The target is an HTH cro/C1-type domain-containing protein from Alicyclobacillaceae.

Target sequence: MSDLQKYLEKRLENHEFRKAWEESRLEHEVARQLIQLRMKSGLTQEQLAEKVHTKQSEIARIENGKQNISIDKLKKIAEAMGGTVDIQITSVPECQKQ

Starting minibinder: MTKAEKILLKFKRKKKRTLKKMRRMVREAKGKASKAKTNKQVAAMIRSLQLDLTRTIVKIELEIEKAKRNGGKGVGEMKAALAEAKSQ

Predicted starting complex, target first:
């Protein structure tokens, strides 16, 4: 287990940290996937911003997990990079609900 | 020097710099997290580090694809570097 993973696992033992961690999970995952798609497409943040008619600073904030992104904007950004957006929302198994 | 040999040499240099950068990023994130006062601030710092590591991993993946297009020499070493980077 990496040093970062060991540190994170220790922090997650704290309930207040775990709550904060989970609050950022979806924004982080979106940022991670957009970084990967943009870089593999060969586009800079500035070039992507130009394609979707926004500021480079907005792309940077999204890719740093600093901004809630609307579904419409997410679709436009992914499409500008030749990608698509598919969403899956699933139920939690009954035995795990509180 | 062949195109493949140039790519491999460039990759070996970049691998050394990339691993050094990743280790520094982990040390800096731990230090910043120790100074942070709230759980939300610490979470954000670790999330930011994870995104920086993702950028580093993608850079290595792109070098592997470049090497494959140029004869595939050194891909094994690059895949080992990728595995090491992902273990961070």
């Amino acid at each position: 287990m990496s040093d970062l993973q060991k540190y994170l696992e220790k922090r997650l033992e704290n309930h207040e940290f775990r709550k904060a961690w989970e609050e950022s999970r979806l924004e982080h995952e979106v940022a991670r996937q957009l970084i990967q798609l943009r870089m593999k497409s060969g586009l800079t943040q500035e070039q992507l911003a130009e394609k979707v008619h926004t500021k480079q600073s907005e792309i940077a904030r999204i890719e740093n997990g600093k901004q809630n992104i609307s579904i419409d904007k997410l679709k436009k950004i992914a499409e500008a990079m030749g990608g698509t957006v598919d969403i899956q929302i699933t139920s939690v198994p009954e035995c795990q609900k509180q | 020097m062949t195109k493949a040999e140039k790519i491999l040499l460039k990759f070996k240099r970049k691998k050394k710099r990339t691993l050094k950068k990743m280790r520094r990023m982990v040390r800096e994130a731990k230090g910043k997290a120790s100074k942070a006062k709230t759980n939300k601030q610490v979470a954000a710092m670790i999330r930011s580090l994870q995104l920086d590591l993702t950028r580093t991993i993608v850079k290595i993946e792109l070098e592997i694809e470049k090497a494959k297009r140029n004869g595939g020499k050194g891909v094994g070493e690059m895949k080992a570097a990728l595995a090491e980077a992902k273990s961070q």

All structures and binding effects here are computed rather than measured, so they may be mistaken.

## Round 1: Q50I and V58Q

In the binder's second helix, Gln50 touches target Trp21 and hydrogen-bonds to His28, while Val58 rests against target Gln36, Met39 and Lys40. Predicted affinity with both replacements is sharply down. Ile50 cannot hydrogen-bond to His28, and binder Glu61 loses its salt bridge to target Lys40. Either loss could matter.

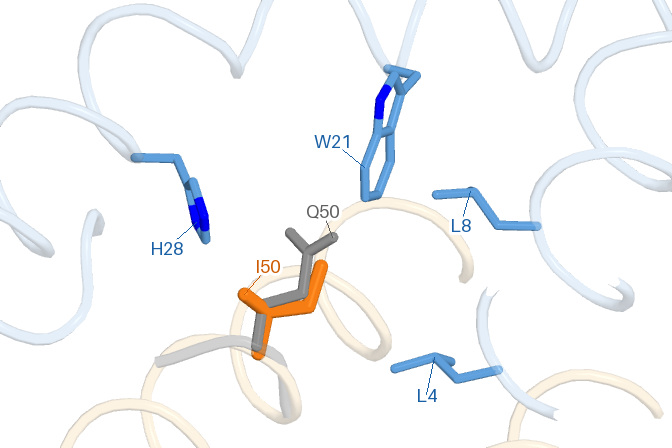
Q50I beside target Trp21 and His28, with the old side chain gray, the new one orange and target residues blue. Each close-up shows one of several predicted models, with close polar atoms joined by dashes; the discussion ignores those that don't recur across predictions.

## Round 2: A43W and Q50I

Binder Ala43 sits against target Phe17, Ala20 and Trp21, and Gln50 bonds to His28. When these replacements are modeled, the complex is strongly destabilized. Trp43 extends to target Ser24 and may be too bulky, while position 50 again loses its hydrogen bond.

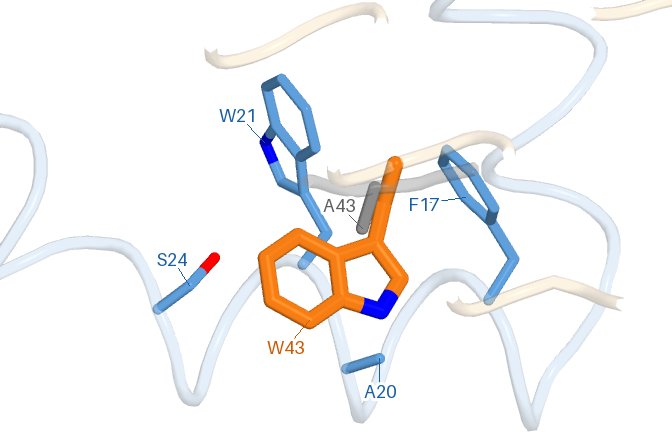
A43W with target Phe17, Ala20, Trp21 and Ser24.

## Round 3: I46L and L49V

Binder Ile46 touches target Tyr7 and Trp21, and Leu49 touches Leu4. The computed result for binding is a gain, so this becomes the working design. Leu46 adds target Phe17, Val49 still reaches Leu4, and binder Lys30 forms a salt bridge with target Asp3. The hydrophobic surfaces may fit better, though neither replacement is isolated.

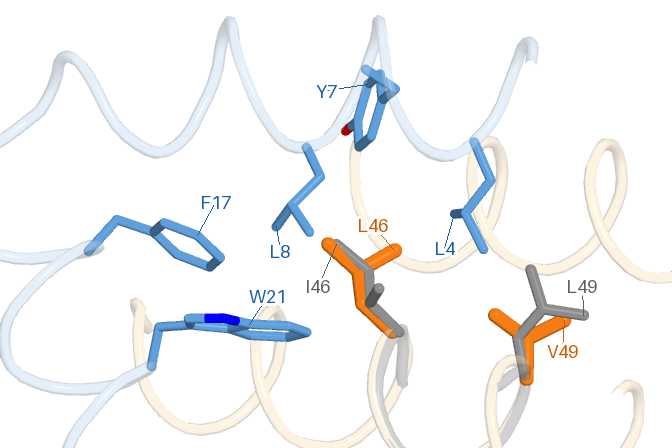
I46L and L49V with target Leu4, Tyr7, Phe17 and Trp21.

## Round 4: L51I and L62N

Binder Leu51 nestles among target His28, Ala31, Arg32, Ile35 and Asn64, and Leu62 meets Met39 and Lys40. The variant is predicted to perform worse than the working design. Asn62 bonds to the Met39 backbone, but Ile51 keeps only His28 and Ile35. Branching nearer the backbone probably leaves this pocket underfilled.

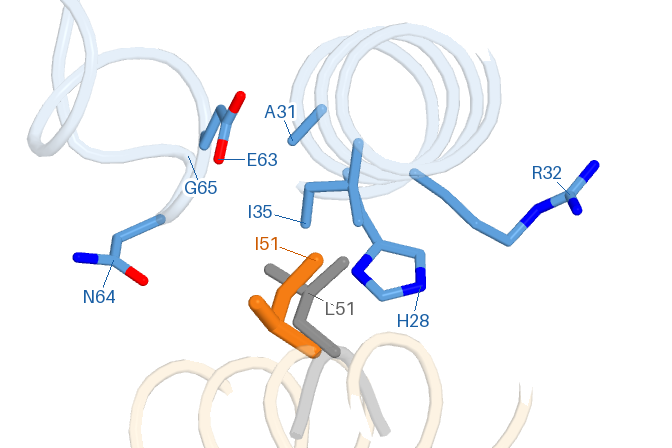
L51I with target His28, Ala31, Arg32, Ile35 and Asn64.

## Round 5: A43W and R47N

Binder Ala43 touches target Ala20 and Trp21. Arg47 lies along target Trp21, Ser24 and His28, bonding to Ser24 and the Trp21 backbone. The pair makes for a worse predicted binder. Trp43 bonds to Ser24, and Asn47 to Arg25, His28 and the Asn64 backbone, but these new bonds apparently cannot offset crowding or the loss of arginine's long contact surface.

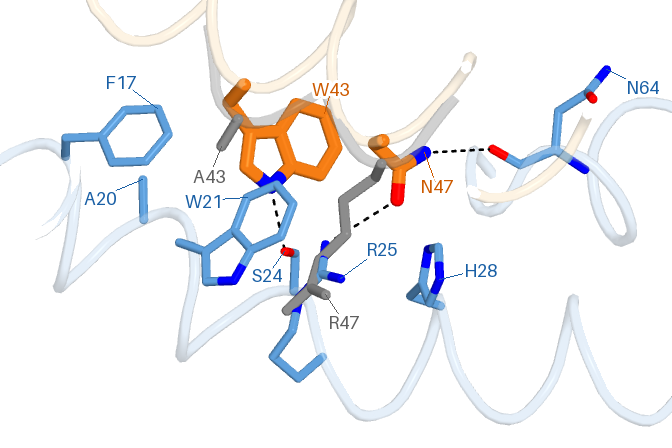
R47N and A43W with target Trp21, Ser24, Arg25 and His28.

## Round 6: A33I and R55K

Binder Ala33 contacts target Tyr7 and Arg11. Arg55 lies over target Ile35 and Met39, hydrogen-bonding to Asn64 and the Glu63 backbone. These replacements are predicted to weaken binding. Ile33 keeps only Tyr7, and Lys55 loses both hydrogen bonds, suggesting that positive charge alone cannot substitute for arginine's forked tip.

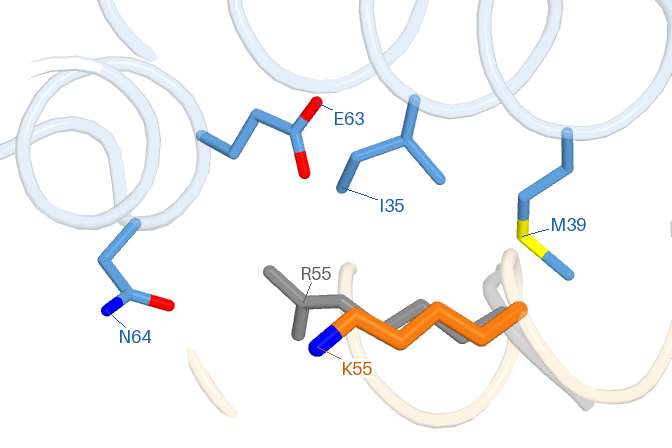
R55K with target Ile35, Met39, Glu63 and Asn64.

## Round 7: R47I and E61K

Binder Arg47 bonds to target Trp21 and Ser24, and Glu61 pairs with target Lys40. Predicted affinity is down. Ile47 touches Trp21 and His28 without hydrogen bonds, and Lys61 has no lasting partner. Its charge is probably unwelcome near another lysine.

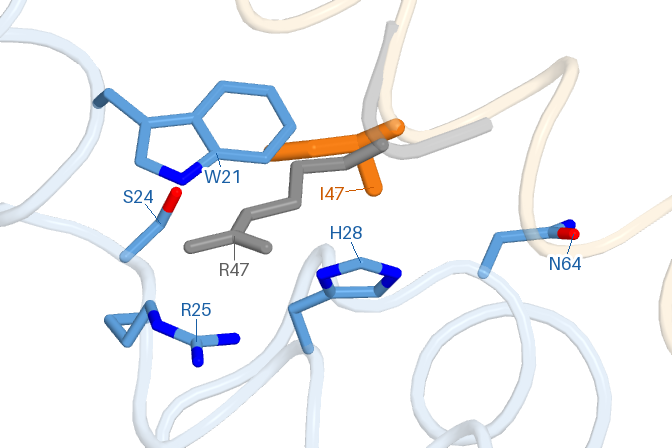
R47I with target Trp21, Ser24 and His28.

## Round 8: N39Q and V58I

Binder Asn39 touches target Glu16 and Phe17, and Val58 touches Gln36, Met39 and Lys40. In the model, the complex is about as stable as before, and the working design stays. Gln39 adds target Asn14, while Ile58 trades Lys40 for Ile35. Both replacements preserve the side chain's character, which may explain the tolerance.

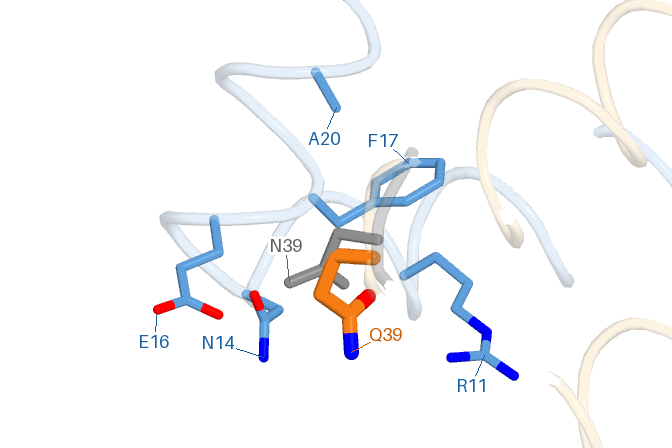
N39Q with target Asn14, Glu16 and Phe17.

## Round 9: Q50H and V58K

Binder Gln50 contacts target Trp21 and His28, and Val58 borders target Lys40. The computed result is a loss in binding relative to the working design. His50 keeps the His28 hydrogen bond but leaves Trp21. With Lys58, the salt bridge from binder Glu61 disappears, as in round 1, so a long polar side chain here may disturb it.

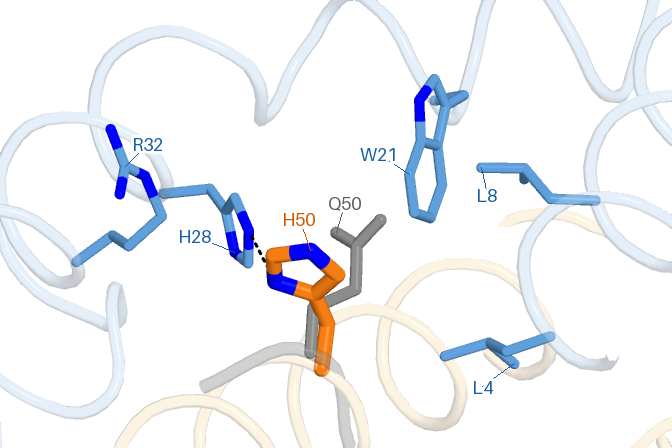
Q50H with target Leu4, Trp21 and His28.

## Round 10: S34D and A43I

Binder Ser34 grazes target Tyr7 and Arg11, and Ala43 touches Ala20 and Trp21. The variant is expected to perform on par with the working design, which stays. Asp34 bonds to Tyr7 and pairs with Arg11, and Ile43 adds Phe17, but binder Leu46 loses Phe17. Gains and losses may cancel.

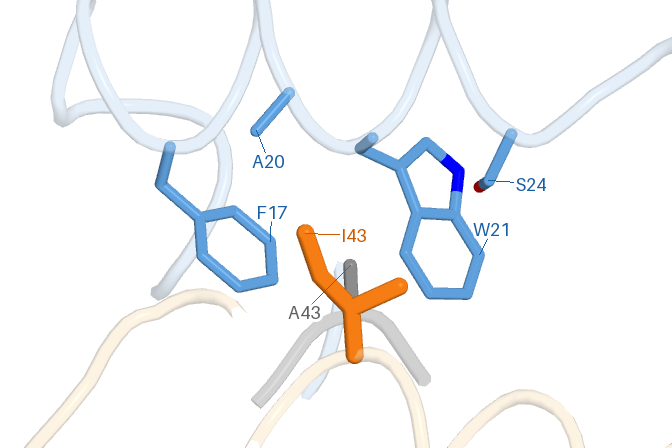
A43I with target Phe17, Ala20 and Trp21.

## Round 11: T18Q and L46I

Thr18, in the binder's first helix, has no persistent target contact, while Leu46 touches target Tyr7, Phe17 and Trp21. The pair makes for a better predicted binder and becomes the working design.

Gln18 also stays off the target. The restored Ile46 touches target Leu4, Tyr7, Leu8 and Trp21. Binder Lys15 and Leu19 now engage target Asp3, Leu4 and Tyr7, while binder Val26 and Lys30 let go. The first helix seems to sit differently, which may explain the gain, but neither replacement can take sole credit.

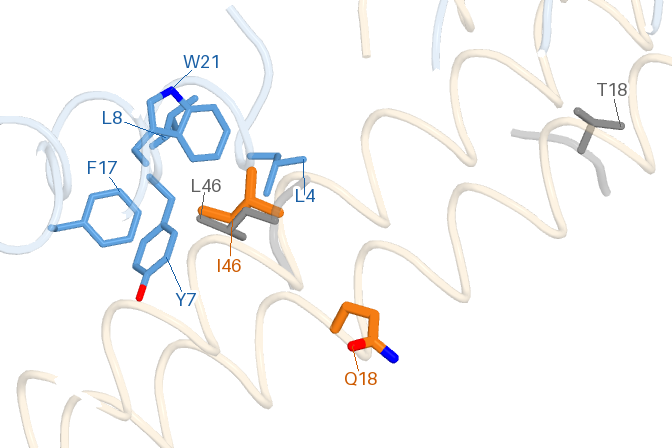
L46I and T18Q, with target Leu4, Tyr7, Leu8 and Trp21.

## Round 12: R23Y and V42Q

Binder Arg23 rests on target Tyr7, and Val42 on Phe17. These replacements are predicted to weaken binding. Gln42 bonds to target Tyr7 and Arg11, but Tyr23 loses contact, as do binder Lys15 and Leu19. The new bonds may come at the first helix's expense.

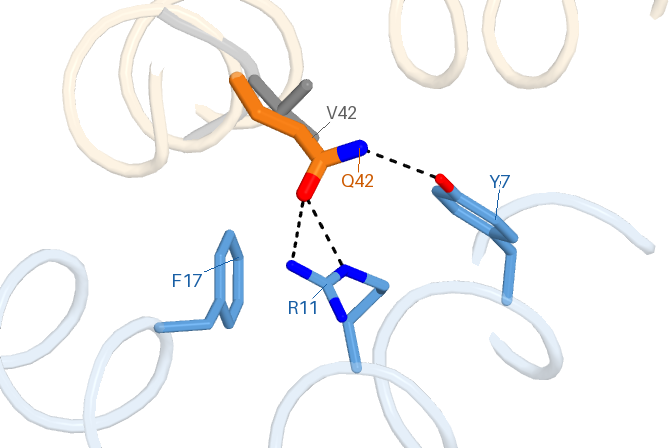
V42Q with target Tyr7, Arg11 and Phe17.

## Round 13: L51Y and L62E

Binder Leu51 fills the pocket between target His28 and Ile35, while Leu62 only brushes Met39. Predicted affinity is sharply down. Glu62 remains peripheral, Tyr51 loses target Arg32, and binder Gln50 loses its bond to His28. The ring is probably too large for this site.

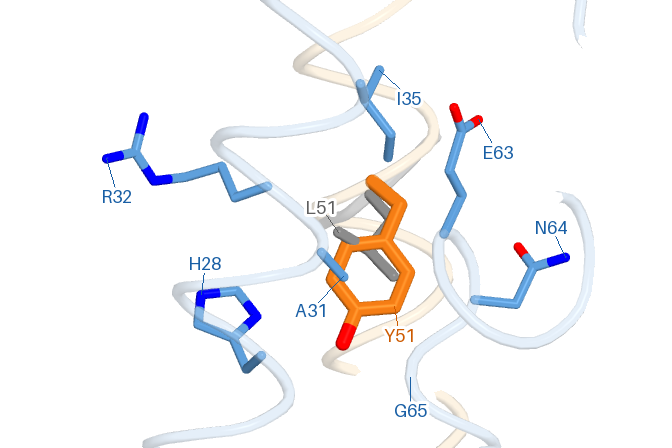
L51Y with target His28, Ala31, Arg32 and Ile35.

## Round 14: N39Y and K40M

Binder Asn39 touches target Phe17, and binder Lys40 skims Ala20 and Glu23. Modeled stability of the complex is essentially unaffected, so neither replacement is kept. Tyr39 bonds to target Asn14, and Met40 hardly engages. This edge seems to have room to spare.

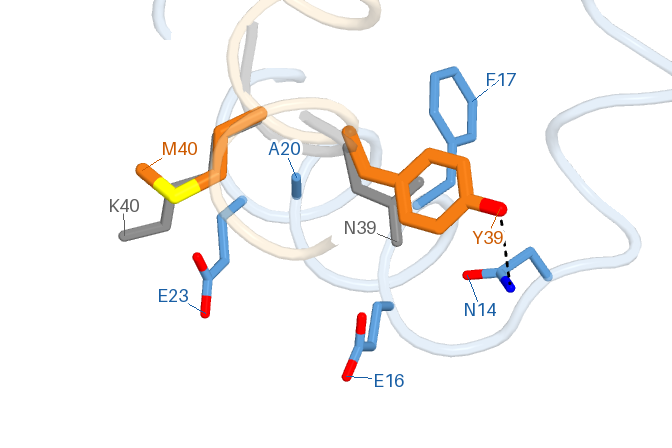
N39Y and K40M with target Asn14, Phe17 and Ala20.

## Round 15: A43L and Q88L

Binder Ala43 meets target Phe17, Ala20 and Trp21, and the terminal Gln88 makes a backbone hydrogen bond with Ser2. The computed result is a large loss in binding. Leu88 bonds through its backbone to target Leu4, and binder Lys15 and Leu19 disengage. Leu43 reaches target Ser24, as tryptophan did and isoleucine did not, so excess reach may be the problem.

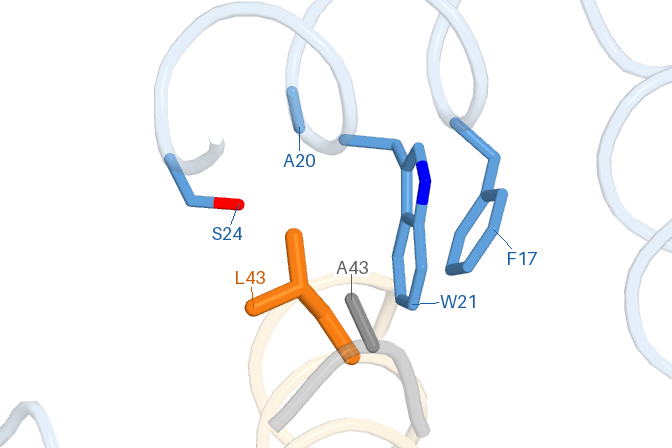
A43L with target Phe17, Ala20, Trp21 and Ser24.

## Round 16: V42I and A83K

Binder Val42 touches target Phe17, while Ala83, in the third helix, makes no regular contact. The variant is predicted to perform far worse than the working design. Lys83 stays off the target and Ile42 adds Arg11, but binder Lys15 and Leu19 lose their contacts. Even one extra carbon may unsettle the first helix.

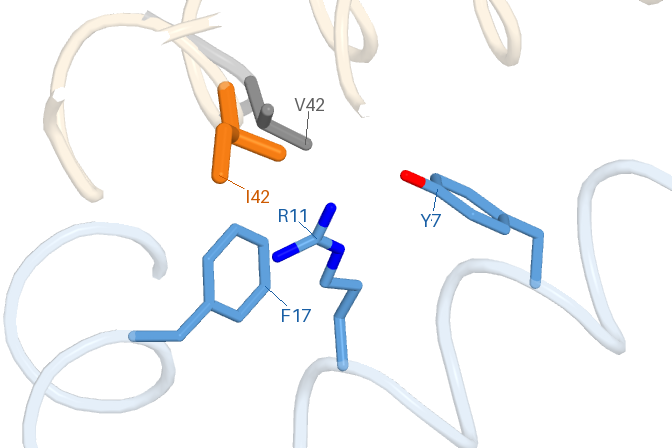
V42I with target Tyr7, Arg11 and Phe17.

## Round 17: N39H and K40H

Binder Asn39 rests on target Phe17, with binder Lys40 loosely near Ala20 and Glu23. The pair makes for a practically unchanged predicted binder and is not kept. His39 bonds to target Asn14 and His40 to Glu23. Such edge bonds probably gain little over bonding to water.

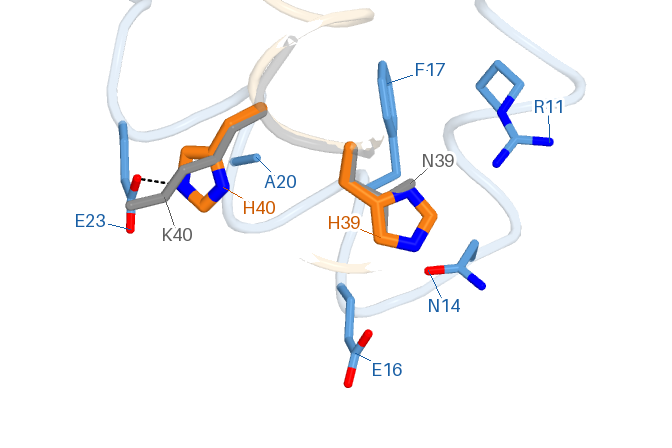
N39H and K40H with target Asn14, Phe17, Ala20 and Glu23.

## Round 18: L19I and L51I

Binder Leu19 lies against target Asp3 and Tyr7, and Leu51 occupies its pocket. The replacements are predicted to weaken binding greatly. Ile19 loses its hold, and Ile51 again keeps only target His28 and Ile35. Leucine's shape seems to matter beyond its hydrophobicity.

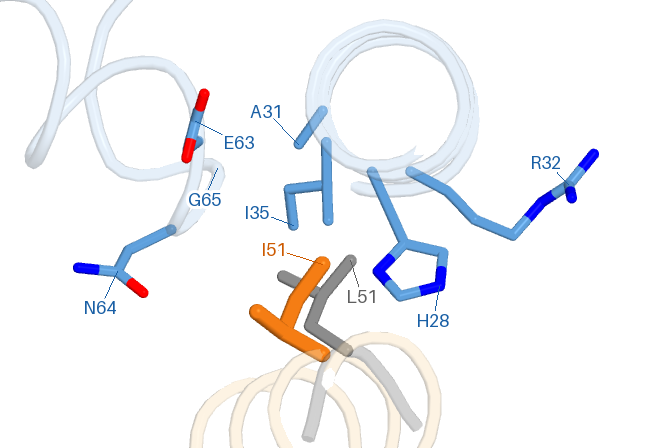
L51I with target His28, Ala31, Arg32, Ile35 and Asn64.

## Round 19: L19I and V42I

Binder Leu19 contacts target Asp3 and Tyr7, and Val42 contacts Phe17. Predicted affinity is far down. Ile42 adds target Arg11, but binder Lys15, Ile19 and Arg23 all come away from the target, again suggesting a displaced first helix.

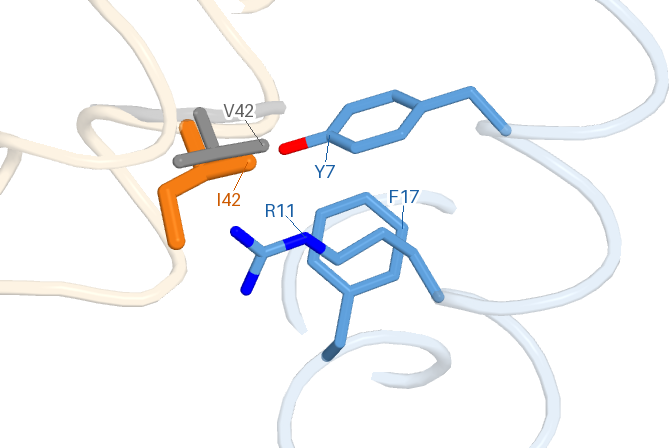
V42I near target Tyr7, Arg11 and Phe17.

## What the predictions favor

The best design is that of round 11, which differs from the start by T18Q and L49V and is predicted to bind far better.

Final sequence: MTKAEKILLKFKRKKKRQLKKMRRMVREAKGKASKAKTNKQVAAMIRSVQLDLTRTIVKIELEIEKAKRNGGKGVGEMKAALAEAKSQ

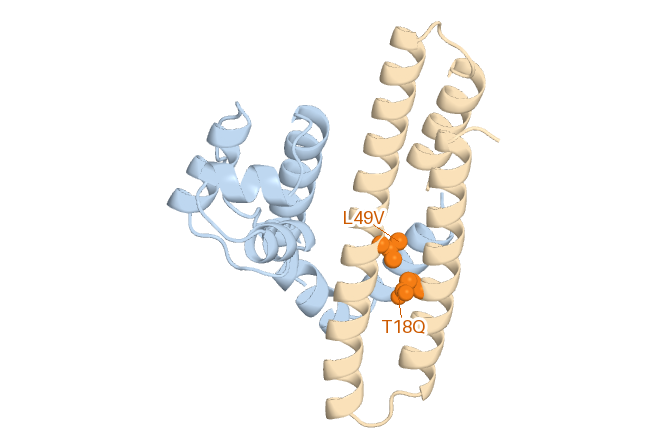
The final complex, with the target pale blue, the binder pale orange and side chains that differ from the start as orange spheres.

Since replacements came in pairs, individual preferences are inferences. The predictions favor closely fitted hydrophobic side chains on the binder's second helix: Val42, Ala43, Ile46 and Val49 against target Leu4, Tyr7, Leu8, Phe17 and Trp21, Leu51 in the pocket between His28 and Ile35, and valine or isoleucine at 58. On the first helix, Lys15, Leu19 and Arg23 cover target Asp3, Leu4 and Tyr7.

They also favor keeping the binder's polar anchors: Arg47 for target Trp21 and Ser24, Gln50 for His28, Arg55 for Glu63 and Asn64, and Glu61 for Lys40. Binder positions 39 and 40 tolerate variety without a clear gain. Avoid enlarging 42, putting leucine or tryptophan at 43, reshaping Leu19 or Leu51, placing long polar side chains at 58, or reversing the charge at 61.